The target is an ArsR/SmtB family transcription factor from Brucella pseudogrignonensis.

Target sequence: MILQILRAFCPSNNLNCETDVSLKSLVNDPKSLTEFSDTLQGLANSHRLAIISRLQDREMSVGDLAKDLEISPSSLSRHLAKLKEAGFVTIRSDGKNRIYAANKHAIAYFATRLRVLLNNSTR

Starting binder: SSKKDKIIRALLKEVVKAIKKVKKAVKALKAKKDGGKDIKELIKKALKDLVKVVVKLLDVIEDDDD

The two are predicted to dock like this:
């Protein structure tokens, strides 16, 4: 569910990792630093950020999102798959429709962990 | 909204630039055999700048629908 977020803050792939990541620890572990930057790069896409922003407001179908963002349904489906894999969105079925929502807990967790990382950087 | 989208796009450009700086510095660090002490300090600063911009971006994304 939140594997990409966990990799950013738990590079050993231990899903039960409780370690607070610091900038010092990242700088001294190039593999962890690469995984951290790759996770952030996954968010650095205008369509994916716009999707998350819309879904923070309300649940939406693929059709409604494609219409609102003015992109093809196939391009949108690819972005949604990446966001789902990263744990930033969830999906439910409503008959034939796929309804997407923001994973508000995962997004808030990621933001909180980043703020902790900044506070620890004063060392 | 259109205003929120403009802010997100502006912050996105800063995030992309900061990620590129981090990735360049990591590549340089991997090339050093002595541990690259000076490069590690550069990476720490670049990471701090990157994380600051990402936090601003997430705040904008999370804001607005309360």
């Amino acid at each position: 569910m939140i594997l990409q977020i966990l990799r950013a803050f738990c590079p050993s792939n231990n899903l039960n990792c409780e370690t607070d990541v610091s900038l010092k620890s990242l700088v001294n572990d190039p593999k962890s630093l690469t995984e951290f930057s790759d996770t952030l790069q996954g968010l650095a896409n205008s369509h994916r950020l716009a999707i998350i922003s819309r879904l923070q407001d309300r649940e939406m179908s693929v059709g409604d999102l494609a219409k609102d963002l003015e992109i093809s349904p196939s391009s949108l489906s690819r972005h949604l798959a990446k966001l789902k894999e990263a744990g930033f969105v969830t999906i439910r079925s409503d008959g034939k429709n796929r309804i997407y929502a923001a994973n508000k807990h995962a997004i808030a967790y990621f933001a909180t962990r980043l703020r902790v990382l900044l506070n620890n950087s004063t060392r | 909204s259109s205003k929120k989208d403009k802010i997100i796009r502006a912050l996105l450009k800063e995030v992309v630039k900061a990620i590129k700086k981090v990735k360049k510095a990591v590549k340089a660090l991997k090339a050093k055999k002595d541990g690259g002490k000076d490069i590690k300090e550069l990476i720490k600063k670049a990471l701090k700048d990157l994380v600051k911009v990402v936090v601003k971006l997430l705040d904008v994304i999370e804001d607005d629908d309360d």

All structures and binding effects here come from a model, and experiments might show something different.

Round 1 makes the mutation D5N in the binder's first helix, where Asp5 forms a salt bridge with the target's Arg54. It is predicted to be deleterious, and the variant cannot be placed reliably on the target. Asparagine keeps the size of aspartate but lacks its charge, so the attraction to arginine probably matters.

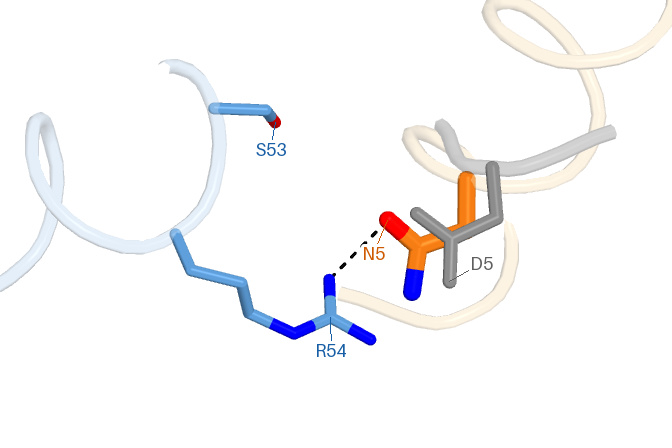
D5N beside the target's Ser53 and Arg54, with the old side chain in gray, the new one in orange and target residues in blue. Throughout, dashed lines are the polar contacts of just the one model drawn; a bond that most other predictions lack is treated as absent in the text.

In round 2, L47M changes a second-helix leucine nestled among the target's Leu23, Leu26, Leu33 and Phe36. This is predicted to be deleterious, leaving the binding mode uncertain. Methionine is also hydrophobic, but its flexible, unbranched chain may fill this patch less snugly.

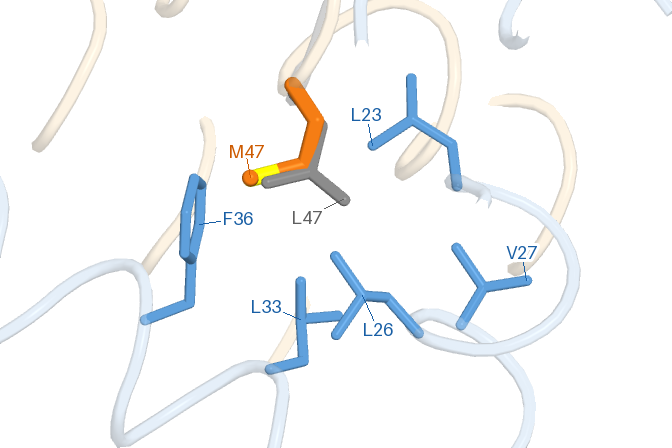
L47M among the target's Leu23, Leu26, Val27, Leu33 and Phe36.

Round 3 combines L29Y and K52W. Binder Leu29, in the first helix, grazes the target's Val27 and Pro30, while Lys52, in the second, rests on its Leu118. The pair is predicted to be deleterious. No dependable complex emerges, and either aromatic ring could be too bulky for its site.

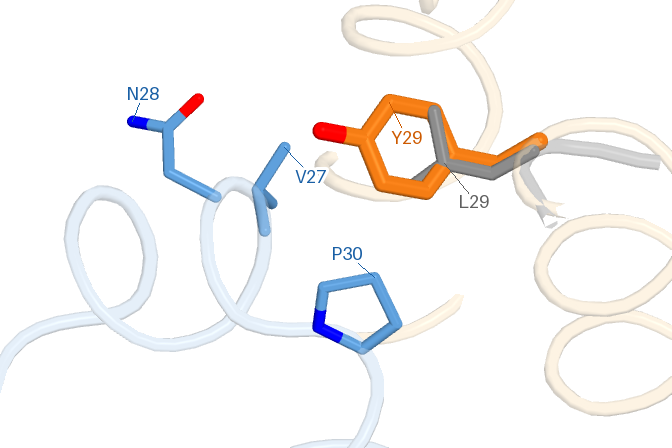
L29Y near the target's Val27, Asn28 and Pro30.

Round 4 tries L57E and D65Y. Leu57 in the binder's second helix lies against target Leu49, and Asp65 in its tail brushes target Asp57. The predicted effect is deleterious, with no trustworthy placement. Putting a charge against a leucine is a plausible cause, though the tyrosine may contribute.

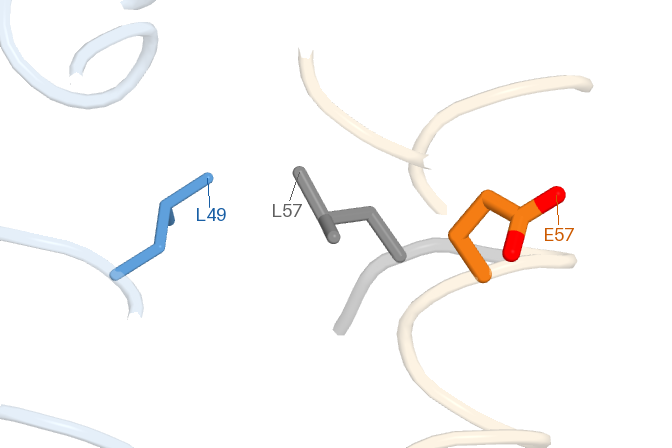
L57E beside the target's Leu49, with the variant laid onto the earlier design's pose.

Round 5 pairs V54S with D65H. The binder's Val54 sits between the target's Leu40 and Leu114, and Asp65 again has only its faint contact with target Asp57. This combination is predicted to be deleterious and gives no settled binding mode. Small, polar serine would cover the leucines poorly, but its effect cannot be separated from the histidine's.

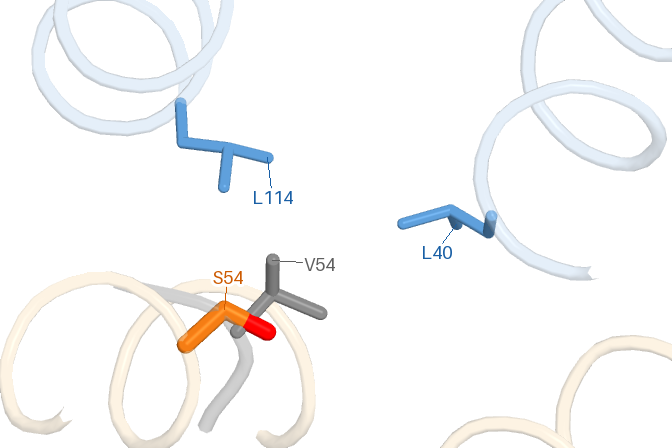
V54S with the target's Leu40 and Leu114.

Round 6 introduces K30A and D59E. Lys30 in the binder's first helix leans on target Pro30, and Asp59 in the second forms a salt bridge with target Arg115. Together they are predicted to be deleterious, and the complex becomes uncertain. Alanine may not reach the proline, or the longer glutamate may misplace its charge.

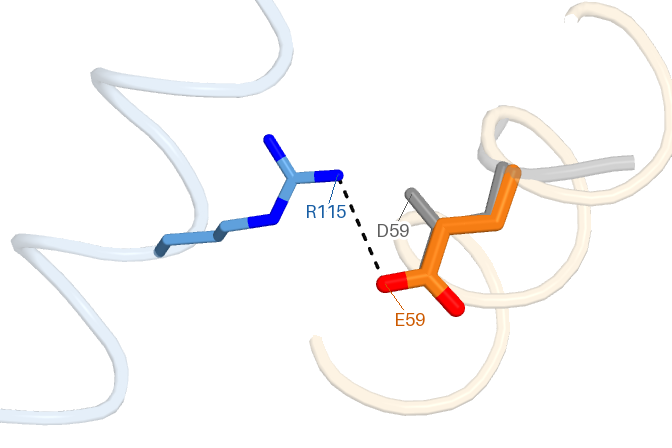
D59E next to the target's Arg115.

In round 7, K23L replaces a first-helix lysine that makes a salt bridge with the target's Asp38 and a hydrogen bond to its Gln41. The mutation is predicted to be neutral. Leu23 now lies along target Ser37, Leu40 and Gln41, and the binder shifts. Its Val16 gains the target's Asn45 and Leu49, its Leu12 loses Ala44 and Ser46, and its Ile19 trades Gln41 for Leu43. New packing seems to offset the lost polar bonds. The starting binder remains the best design so far.

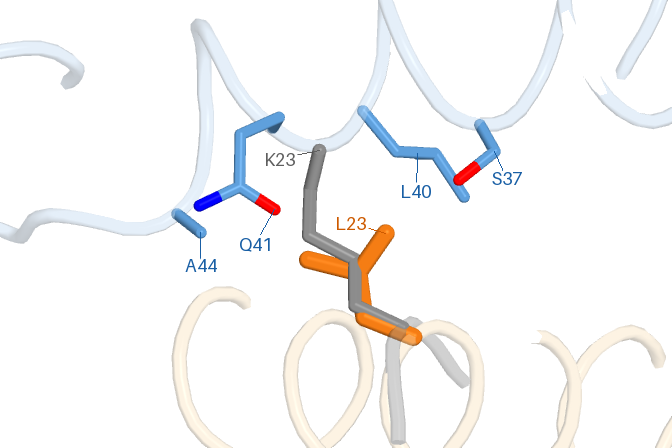
K23L with the target's Ser37, Leu40, Gln41 and Ala44, with the old binder laid onto the new pose.

Round 8 makes E62L at the end of the second helix, where the glutamate lies against target Ile107. It is predicted to be beneficial. Leu62 touches both Ile107 and Ala108 of the target, although binder Lys48 loses contact with target Leu23. A nonpolar side chain likely suits this surface better than a carboxylate, which is costly to strip of water. This becomes the best design so far.

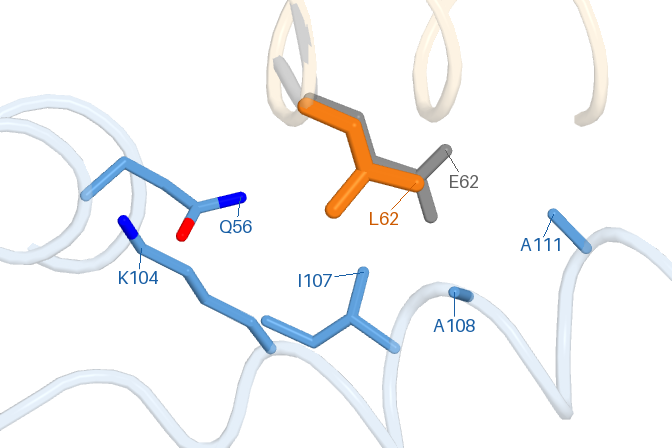
E62L among the target's Gln56, Lys104, Ile107, Ala108 and Ala111.

Round 9 tests V55F and L62M. Binder Val55 contacts the target's Leu114 and Arg115, and Leu62 covers its Ile107 and Ala108. The pair is predicted to be strongly deleterious, and no reliable complex is found. The phenyl ring may crowd the opposing helix, methionine may fit less well than leucine, or both.

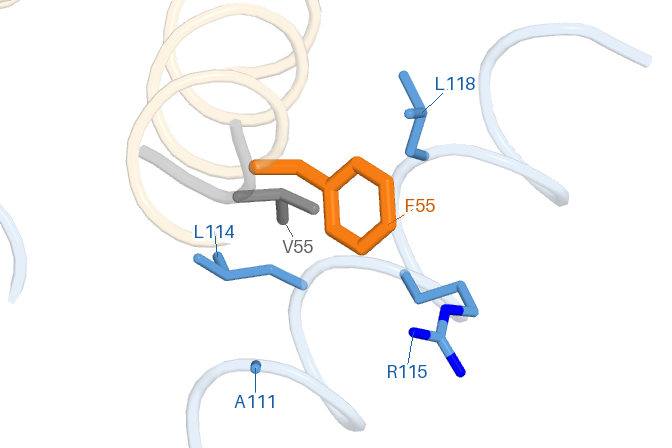
V55F facing the target's Ala111, Leu114, Arg115 and Leu118.

Round 10 puts I43N and D59P into the second helix. Ile43 rests against the target's Val27 and Leu33, and Asp59 pairs with its Arg115. The prediction is strongly deleterious, with the binder's position unresolved. Both are plausible causes: asparagine brings a polar group to a greasy patch, and proline removes the salt bridge and tends to break helices.

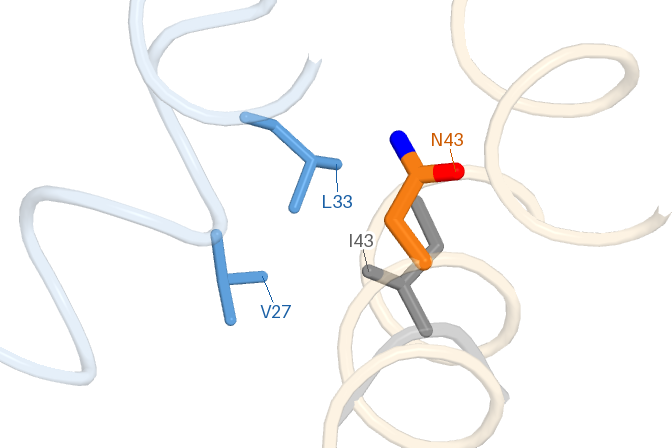
I43N beside the target's Val27 and Leu33.

Round 11 combines L12G and K44E. Leu12 in the binder's first helix contacts the target's Ala44, Ser46 and Leu49, while Lys44 in the second lies on its Val27. Jointly they are predicted to be beneficial. Gly12 only skims target Ala44 and Leu49, Glu44 lies along target Lys24 and forms a salt bridge with it, and binder Lys48 regains target Leu23. The charge reversal is an appealing explanation, but neither mutation is tested alone. Both are carried forward in the best design so far.

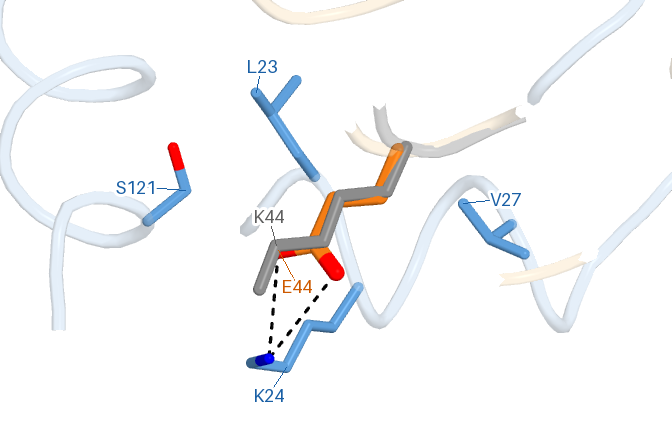
K44E near the target's Leu23, Lys24, Val27 and Ser121.

In round 12, D65S changes the tail aspartate, which sits near the like-charged target Asp57. The predicted effect is neutral. Ser65 makes no lasting contact with the target, and any repulsion relieved is probably minor at this exposed end. The mutation is not kept.

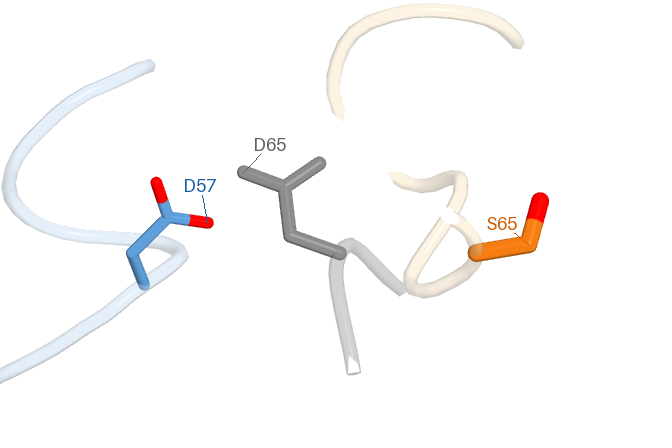
D65S near the target's Asp57.

Round 13 makes D34G in the loop between the binder's helices, where Asp34 has no persistent target contact. It is predicted to be neutral and is left out. Glycine also stays clear of the target, which likely explains the lack of effect.

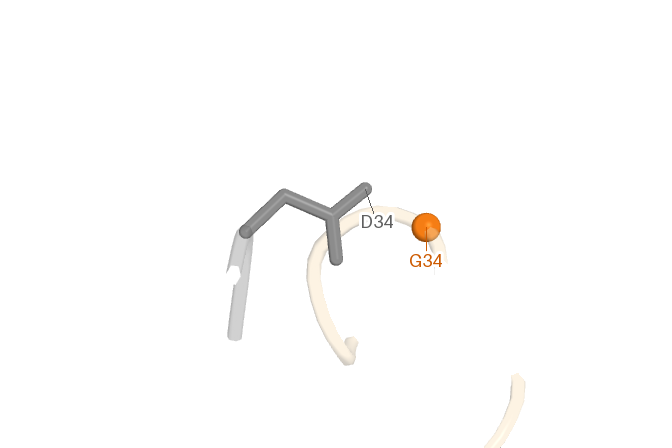
D34G, with the old binder laid onto the new pose and no target residue close enough to draw.

Round 14 tries G12M and I19H in the first helix. Gly12 lightly contacts the target's Ala44 and Leu49, and Ile19 sits against its Leu40 and Gln41. These mutations are predicted to be deleterious. Met12 reaches target Ala44, Asn45, Ser46 and Leu49, while His19 meets Ser37 and Gln41 and hydrogen bonds to Asp38, but leaves Leu40. Binder Ile43, Leu50 and Ile61 also gain contacts. Losing the hydrophobic match with Leu40, or restoring bulk at position 12, may outweigh these additions.

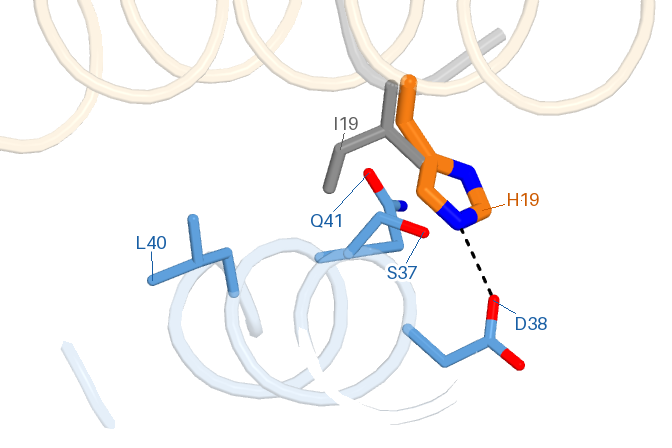
I19H with the target's Ser37, Asp38, Leu40 and Gln41.

Round 15 pairs K4L with I61V. Lys4, early in the first helix, grazes the target's Ser53 and Gln56, and Ile61, late in the second, contacts its Ile52. The result is predicted to be deleterious. Leu4 just reaches target Ser53, Val61 touches target Leu49 and Ile52, and binder Leu58 gains target Leu43. These contacts do not explain the decline.

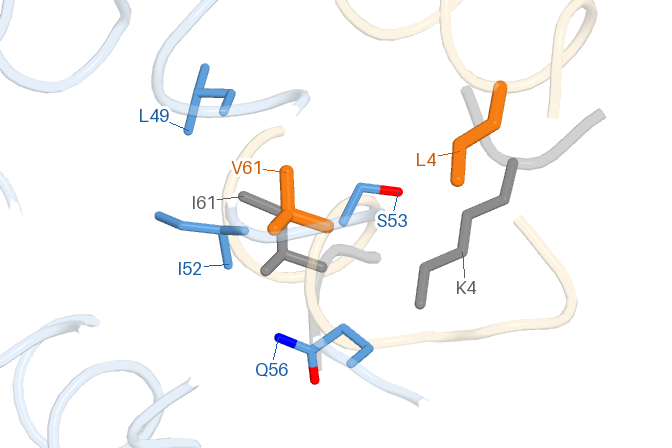
I61V and K4L with the target's Leu49, Ile52, Ser53 and Gln56.

Round 16 introduces V26Q and V55I. Val26 in the first helix rests on target Leu33, and Val55 in the second on target Leu114 and Arg115. The combination is predicted to be beneficial and is kept. Gln26 retains Leu33 and adds hydrogen bonds to the target's Thr34 and Pro30 backbone. Ile55 keeps valine's partners, and binder Val22 gains target Leu33. Glutamine may suit a site where polar groups border a hydrophobic patch, and isoleucine may add a little bulk without crowding, but their shares are unknown.

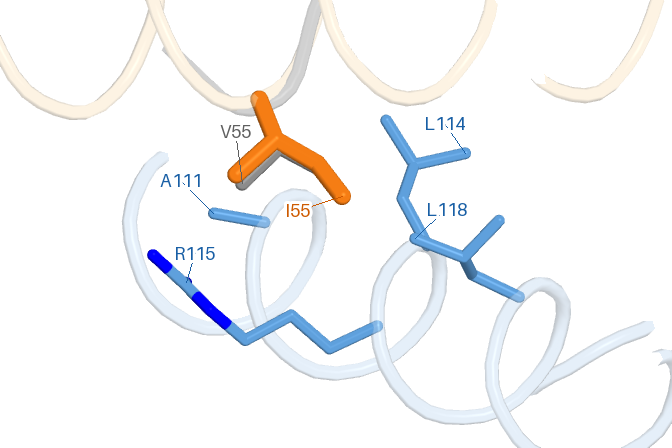
V55I facing the target's Ala111, Leu114, Arg115 and Leu118.

The round 16 design is the best overall, carrying L12G, V26Q, K44E, V55I and E62L. It is predicted to bind far better than the starting binder, with a confidently modelled interface.

Final binder: SSKKDKIIRALGKEVVKAIKKVKKAQKALKAKKDGGKDIKELIEKALKDLVKVVIKLLDVILDDDD

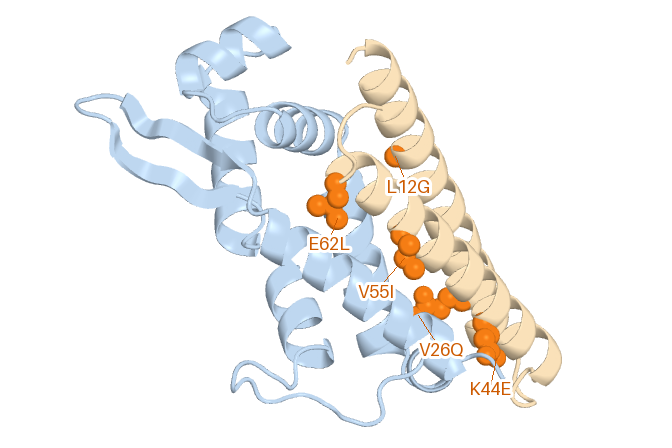
The final complex, with the target in pale blue, the binder in pale orange and side chains that differ from the start as orange spheres.

Against this target, the predictions favor a long aliphatic face on the binder's second helix. Its Ile43 and Leu47 cover the target patch around Leu23, Val27, Leu33 and Phe36. Leu50, Val51, Val54 and Ile55 span the target's Leu40 and Leu114, while Leu57, Leu58 and Ile61 meet its Leu49, Ile52 and Phe110. Binder Ile19 adds cover for target Leu40 from the first helix. The clearest individual evidence is for leucine over methionine at binder position 47, and leucine over glutamate at 62, facing target Ile107.

Around this core, the predictions favor matched polar groups: binder Asp5 opposite Arg54 and, less certainly, Glu44 opposite Lys24, Asp59 opposite Arg115 and Gln26 beside Thr34. Binder position 23 accepts lysine or leucine, and positions 34 and 65 appear to contribute little. The predictions argue against removing the charge at position 5. Paired mutations also suggest avoiding polar residues at 19, 43, 54 and 57, large aromatics at 29, 52 and 55, and proline within the second helix.